Scientist: Which surface of the target, a C-type lysozyme inhibitor domain-containing protein from Vibrio, does this minibinder cover?

The target is: MKPYFLMFLPLTVAAYEPVMIACPVNEEVTVSWEVKEDSLIHKIDSNRSALQSNTYTITNKNLFGELKFQNQDGDRFTTGDIMWRENANYLYTRFAVLNGKGELMSAQVQELKNCTFD

The starting binder is: MREELERVLSEALPDYNVEVDFDDDDDDDFSIYLYDEDGNEILSMEGSKESYSSGSITFQAERVSTENQEEAIEIAFDIAEKVLDVLKENQ

Folding the sequences together gives this model.
Amino acid sequence: MKPYFLMFLPLTVAAYEPVMIACPVNEEVTVSWEVKEDSLIHKIDSNRSALQSNTYTITNKNLFGELKFQNQDGDRFTTGDIMWRENANYLYTRFAVLNGKGELMSAQVQELKNCTFD
Amino acid sequence: MREELERVLSEALPDYNVEVDFDDDDDDDFSIYLYDEDGNEILSMEGSKESYSSGSITFQAERVSTENQEEAIEIAFDIAEKVLDVLKENQ
């Protein structure tokens, strides 16, 4: 009986706990990412400005702090990935926006330090 | 700065010809042009140095004529990552 029980327990531990990542960009702007099981919420909280919020679908994630995401909103398609290292307070993001013809509209890369994780 | 960016991007994208254009009056704006070996403009993007001061670089694509979506994204990410690295080294 058994090693069967032990294998069963480790394999059922989900790595899908929500992760809140908050990174100051400058004195007025903070970027946050909330990682849920199947969705990712990106927020930009700026001084005196309305909160900007976007929700994405997670298309892939692993146990090493990496995920891929996308969203289709009308003709606007956003796709990207995130890598974080909690012990280094580090976040790295890339995302691109495409139009309804599949043409690239914009690309962004962002490296942030001093991030907090919950 | 222009020559360094052109060198770095040309090394990263050896199948393409790369041109970088800086506005001498305003260091915050620059353009990246990518041509194939026949001289056709494959991609042009306009970026801002102000973004990299927060650890971020954003490009708006002006022209894209790659054959597929995934290729265009990969090229754009390569460009953005290399530009961010160069700008950070020169801060």
């Amino acid at each position: 009986m058994k090693p069967y029980f032990l294998m069963f327990l480790p394999l059922t531990v989900a790595a899908y706990e929500p992760v809140m990542i908050a990174c100051p960009v400058n004195e007025e702007v903070t970027v946050s990412w909330e990682v849920k099981e199947d969705s990712l919420i990106h927020k930009i909280d700026s001084n005196r400005s309305a909160l900007q919020s976007n929700t994405y679908t997670i298309t892939n994630k692993n146990l090493f702090g990496e995920l891929k995401f996308q969203n289709q909103d009308g003709d606007r398609f956003t796709t990207g990935d995130i890598m974080w290292r909690e012990n280094a307070n580090y976040l790295y993001t890339r995302f691109a926006v495409l139009n309804g013809k599949g043409e690239l509209m914009s690309a962004q890369v962002q490296e942030l330090k001093n991030c907090t994780f919950d | 700065m222009r020559e360094e960016l052109e060198r770095v991007l040309s090394e990263a994208l050896p199948d393409y010809n790369v041109e970088v254009d800086f506005d001498d009056d305003d260091d915050d704006d620059f353009s990246i042009y990518l041509y194939d070996e026949d001289g056709n403009e494959i991609l042009s993007m306009e970026g801002s140095k102000e973004s990299y001061s927060s650890g971020s670089i954003t490009f708006q694509a002006e022209r894209v004529s790659t054959e597929n979506q995934e290729e265009a994204i990969e090229i754009a990410f390569d460009i953005a990552e290399k530009v961010l690295d160069v700008l950070k080294e020169n801060q």

Colleague: The edge and face of a beta sheet. The binder's fourth strand pairs with the target's Met105 to Glu111, while its second helix lies across the target's Tyr92, Arg94, Ala96, Leu98 and Val109. All structures and outcomes here are computed from modelled complexes, not measured.

Scientist: Would swapping the starting binder for Q60E+Q69K improve it?

Colleague: No, the prediction is a lateral change. Position 60, on the pairing strand, only grazes the target's Met105 and Ser106 either way. On the helix, Gln69 rests against the target's Leu98, whereas lysine just brushes Leu98 and Gly102, so that contact seems dispensable. We keep the starting binder as the incumbent.

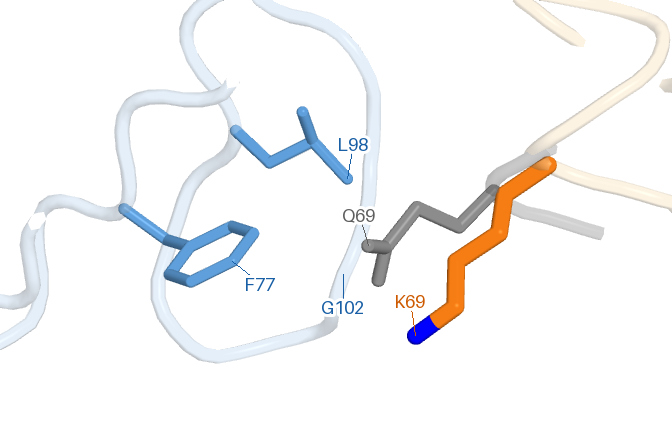
Q69K near the target's Leu98 and Gly102, with the old side chain gray, the new one orange and target residues blue. Only one of the repeated predictions is pictured each time, with dashes for its possible hydrogen bonds; the discussion ignores those that don't recur across predictions.

Scientist: Does G55H give the target a stronger partner?

Colleague: No, a weaker one is predicted. This loop residue keeps its backbone hydrogen bond to the target's Glu111, so the contacts don't explain it. Perhaps the loop needs a conformation that glycine adopts more easily.

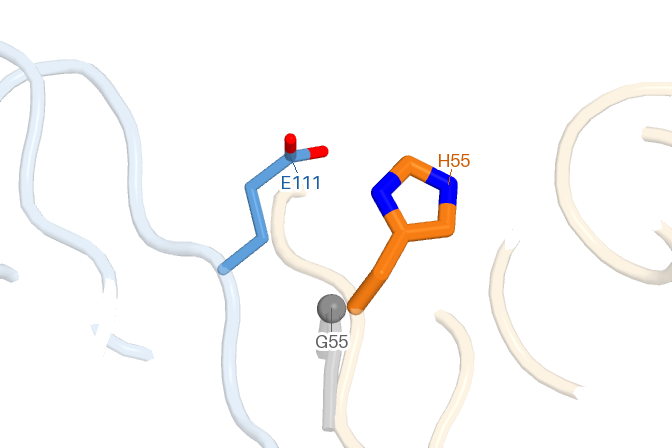
G55H beside the target's Glu111.

Scientist: Would the binder bind better or worse after Y52I+R63K?

Colleague: Better, in the prediction, and this mutant becomes the incumbent. Neither loop position 52 nor strand position 63 steadily contacts the target, before or after. The binder's Asp85 now approaches the target's Glu111, but like charges should repel. The gain is unexplained, and neither substitution can be singled out.

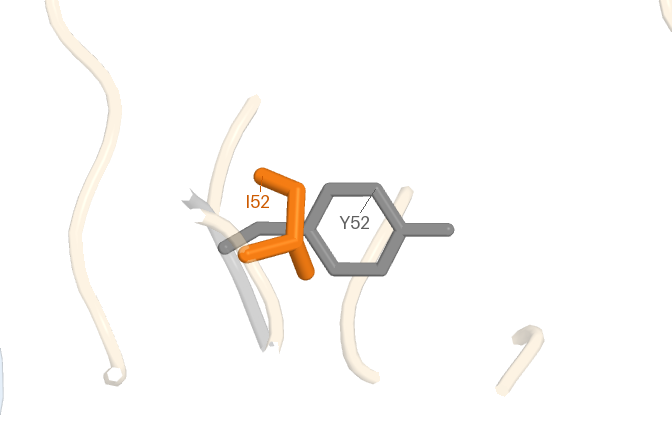
Y52I, with no target residue close enough to be drawn.

Scientist: Does G55L+A61K cost us anything?

Colleague: Yes, a large predicted loss. The pairing slips by two residues: the binder's Leu55 bonds to the target's Val109 instead of Glu111, and its Ile57 to Ala107 instead of Val109. At the strand's other end, Ala61 sits against the target's Leu104 and bonds to Met105, but Lys61 has no steady contact. The slip probably explains the loss.

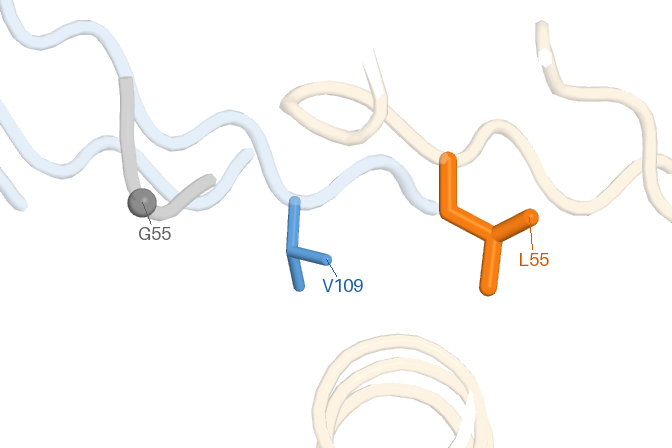
G55L near the target's Val109, with the old binder laid onto the new pose.

Scientist: Is I57L+V64L likely to gain or lose affinity?

Colleague: Lose, by the prediction. Leu57 retains the backbone bond to the target's Val109, and Leu64 still meets its Leu104, but the binder's Thr58 loses a hydrogen bond to the target's Gln108. Both substitutions remove beta branching, which generally favors strands, so the pairing strand may be less well set.

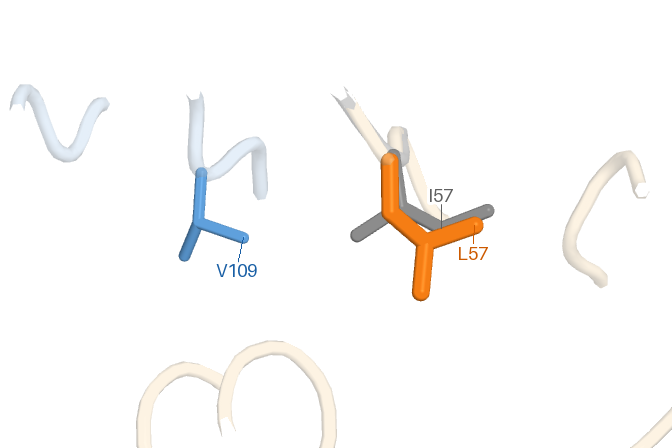
I57L beside the target's Val109.

Scientist: Rate Q69P as positive, negative or null for affinity.

Colleague: Null is expected, so the incumbent stays. Like lysine, proline only skims the target's Leu98 and Gly102. Proline often disrupts helices, so this position looks unusually forgiving.

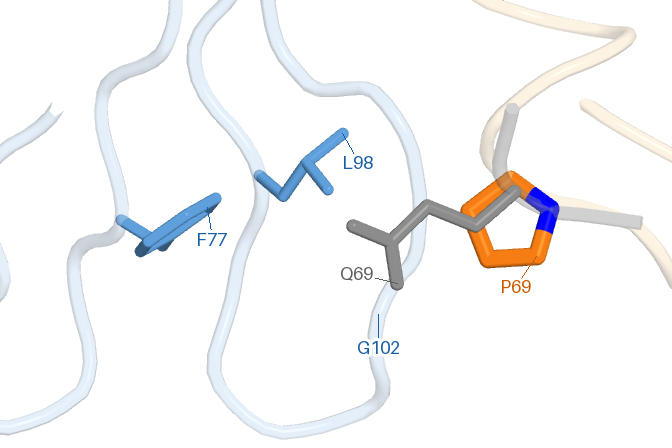
Q69P near the target's Leu98 and Gly102.

Scientist: Would trading the incumbent for F59A+E81S be an improvement?

Colleague: No, a predicted setback. The helix's Glu81 forms a salt bridge with the target's Arg94 and leans on Tyr92 and Val109. Short, neutral serine offers only a hydrogen bond to Tyr92. Ala59 keeps the strand's backbone bond to the target's Ala107, but losing the ring may loosen the binder's core. Either substitution could be responsible.

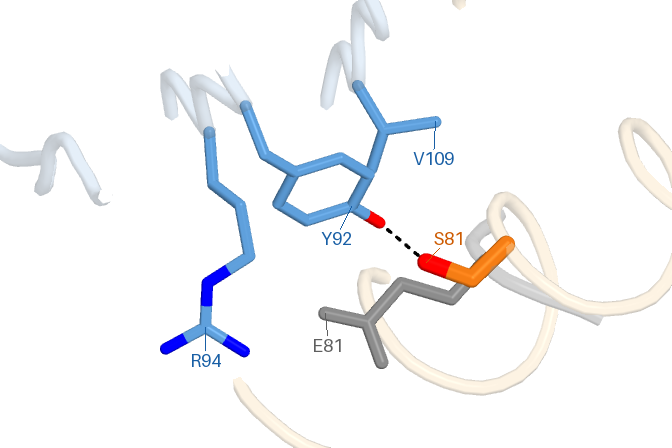
E81S with the target's Tyr92, Arg94 and Val109.

Scientist: Does A80Q make a stronger partner?

Colleague: No, a far weaker one is predicted. The helix's Ala80 sits against the target's Val109. Glutamine also reaches Ala107 and Gln108, yet the binder's Ala61 loses its backbone bond to the target's Met105. I infer that the larger side chain crowds a tight space and pries at the strand pairing.

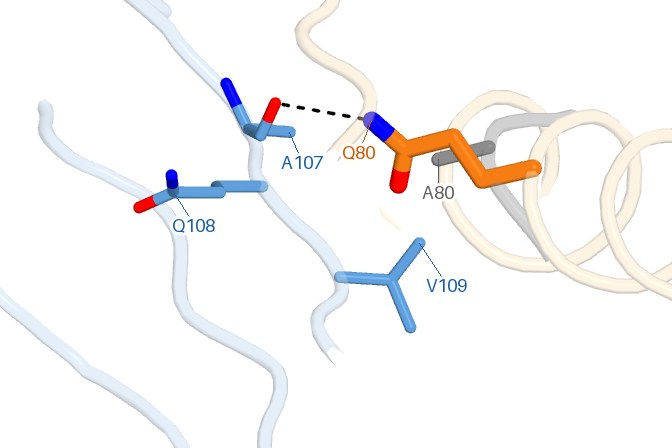
A80Q against the target's Ala107, Gln108 and Val109.

Scientist: Better or worse after L43Y+T58V?

Colleague: Worse, according to the prediction. Valine has nearly threonine's shape and still touches the target's Gln108, but lacks the hydroxyl for their hydrogen bond. On the third strand, Tyr43 gives up leucine's faint contact with the target's Leu104. The missing bond is a plausible cause, though it isn't isolated.

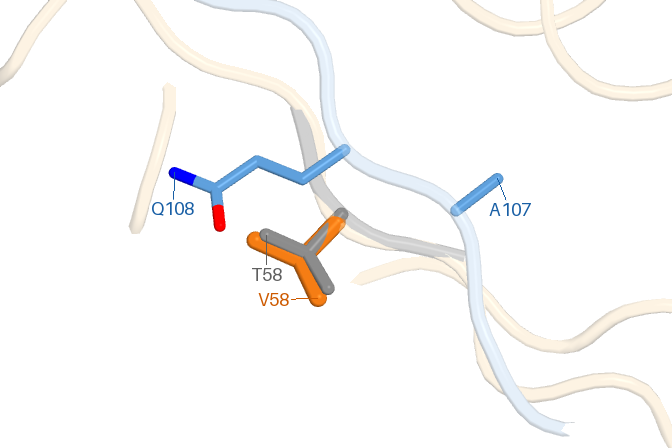
T58V beside the target's Ala107 and Gln108.

Scientist: Is there any cost to Q60L+A61W?

Colleague: Yes, predicted binding falls sharply. Leu60 remains peripheral. Trp61 keeps alanine's contacts with the target's Leu104 and Met105, including the backbone bond, and extends to Ser106 and Ala107. Since position 60 tolerates glutamate, I suspect the bulky ring fits poorly, though the contacts don't establish that.

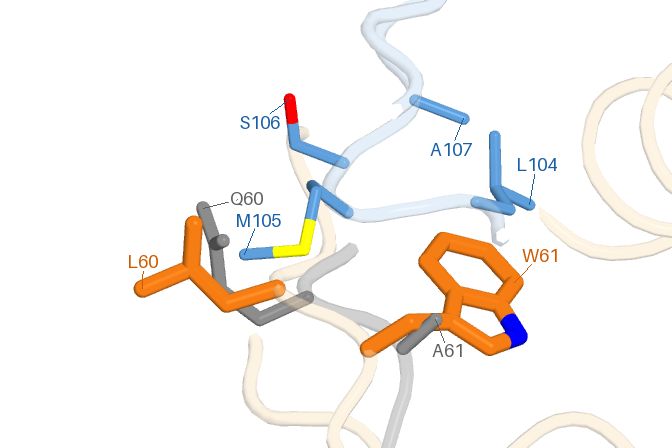
Q60L+A61W along the target's Leu104 to Ala107.

Scientist: Should A61K+F77L gain or lose affinity?

Colleague: It is expected to lose affinity. This time Lys61 holds the original contacts and adds a salt bridge to the target's Glu103, so it doesn't inevitably shift the pairing. On the helix, Phe77 spans the target's Arg94, Phe95, Ala96 and Ala107, while leucine reaches only Arg94 and Ala107. That reduced coverage may outweigh the new salt bridge.

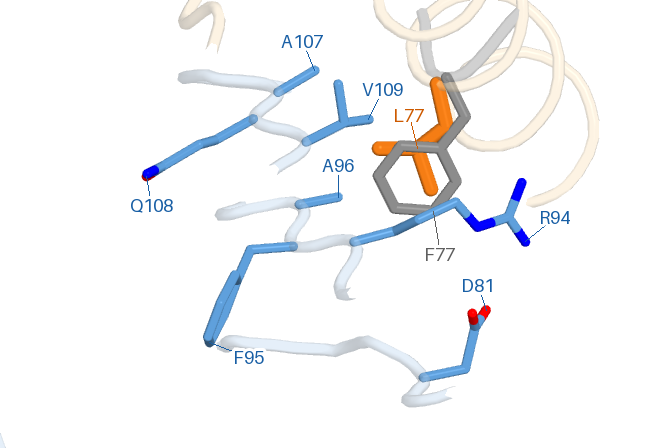
F77L over the target's Arg94, Phe95, Ala96 and Ala107.

Scientist: How does V64I rate?

Colleague: Negative, in the prediction. Isoleucine meets the target's Leu104 just as valine does, so the contacts give no clear reason. It also retains beta branching. With the leucine mutant faring worse too, an extra carbon may simply be too much here.

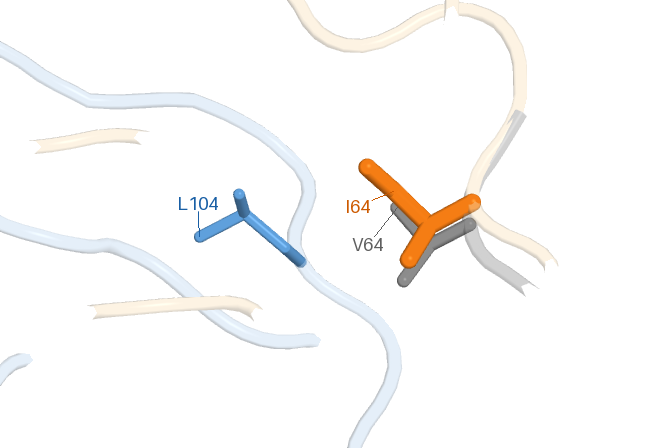
V64I beside the target's Leu104.

Scientist: Would replacing the incumbent with L84F improve things?

Colleague: Yes, a predicted improvement, and we carry it forward. On the helix, Leu84 touches the target's Val109, while phenylalanine covers both Val109 and Glu111. The broad ring probably buries more of the target's edge strand. The binder's Asp85 also leaves the like-charged Glu111, but that happens in several weaker mutants too.

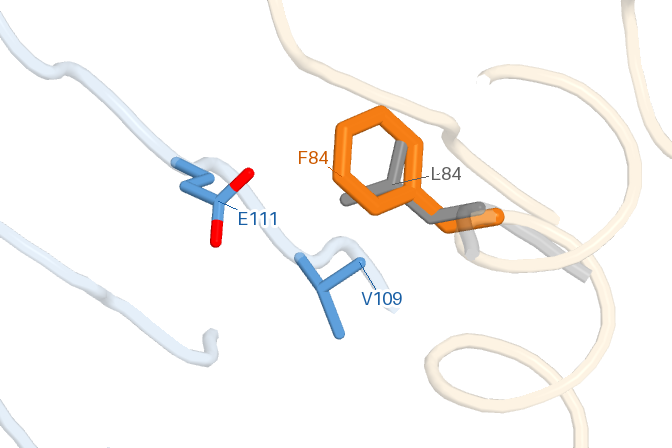
L84F against the target's Val109 and Glu111.

Scientist: Does T66S+Q69A give the target a stronger partner?

Colleague: No, an equivalent one is predicted, and the incumbent stands. Loop position 66 has no steady target contact with either residue. Ala69 comes only lightly against the target's Leu98 and Gly102, again suggesting that glutamine contributes little.

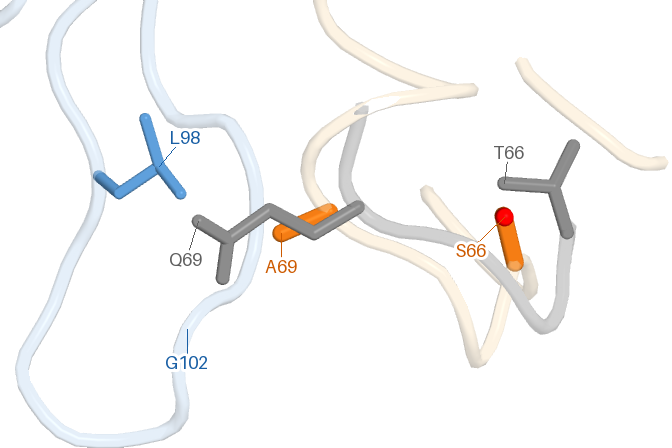
T66S+Q69A, with the target's Leu98 and Gly102.

Scientist: Would binding be better or worse after I57E+E81L?

Colleague: Far worse, as predicted, and the binder's placement is too uncertain to read new contacts. Glutamate puts a charge in place of Ile57, the hydrophobic strand residue paired with the target's Val109. Leucine cannot reproduce Glu81's salt bridge to the target's Arg94. Either could undermine the complex.

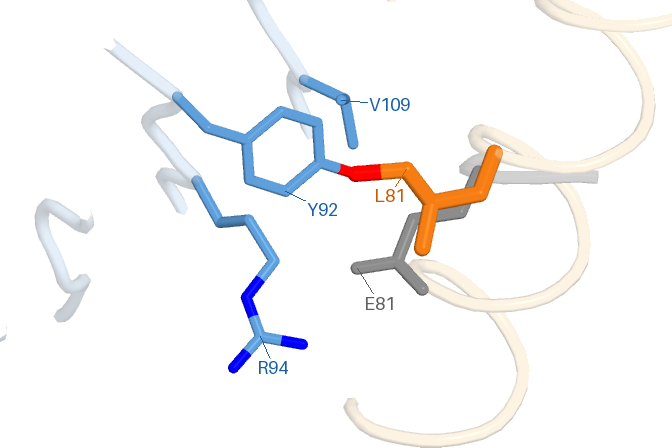
E81L with the target's Tyr92, Arg94 and Val109.

Scientist: Does F77L+A80I cost us binding?

Colleague: Yes, the predicted loss is large. Of phenylalanine's target contacts, Leu77 retains only Arg94. Ile80 reaches the target's Ala107 as well as Val109, and the binder's Glu81 gains a hydrogen bond to the target's Tyr92, evidently without compensating. Since glutamine also fares badly at 80, size may matter more than polarity there, though the lost ring could share the blame.

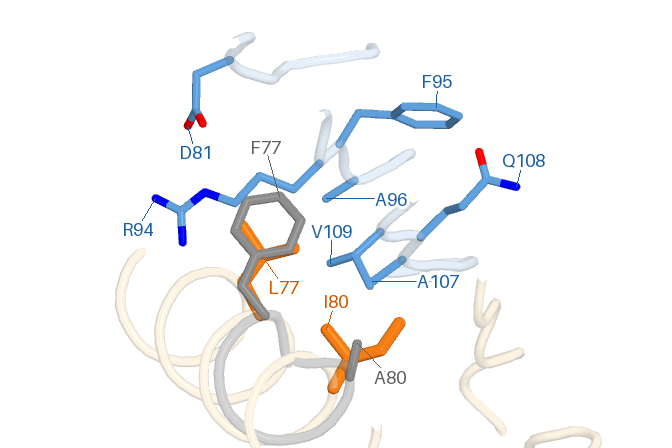
F77L+A80I facing the target's Arg94, Ala107 and Val109.

Scientist: Which design comes out best overall?

Colleague: The one carrying Y52I+R63K+L84F. Its modelled interface is confident, and it is predicted to bind far better than the starting binder.

Its sequence is: MREELERVLSEALPDYNVEVDFDDDDDDDFSIYLYDEDGNEILSMEGSKESISSGSITFQAEKVSTENQEEAIEIAFDIAEKVFDVLKENQ

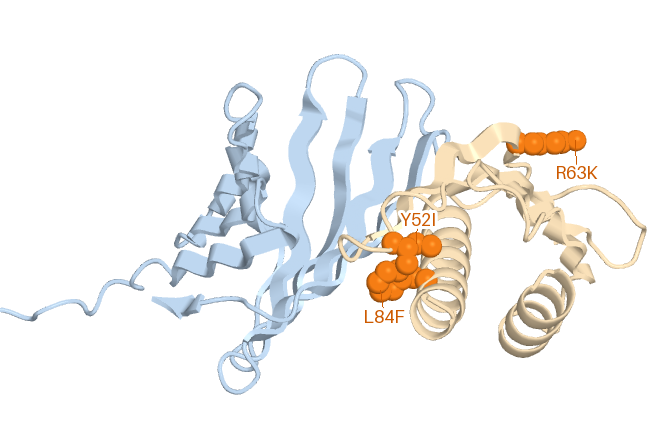
The final complex, with the target pale blue, the binder pale orange and side chains that differ from the start as orange spheres.

Scientist: What does this target want from a binder?

Colleague: The predictions favor a strand held in register by backbone bonds from binder positions 55, 57, 59 and 61 to the target's Glu111, Val109, Ala107 and Met105. They favor glycine at 55, hydrophobic Ile57 and Phe59, a hydroxyl at 58 for the target's Gln108, and compact Ala61 and Val64 beside its Leu104.

On the helix, they favor aromatic rings at 77 and 84, small Ala80 between them, and acidic Glu81 facing the target's Arg94. The binder's Ile73 against the target's Ala96 and Leu98, and its Lys88 salt bridge to Glu111, complete the modelled interface but are untested. Position 69 is permissive.

The evidence is firmest at 55, 64, 69, 80 and 84, where substitutions appear alone. The predictions argue against enlarging 55, 64 or 80, and more tentatively against bulk at 61, charge at 57, or giving up the ring at 77 or the acid at 81.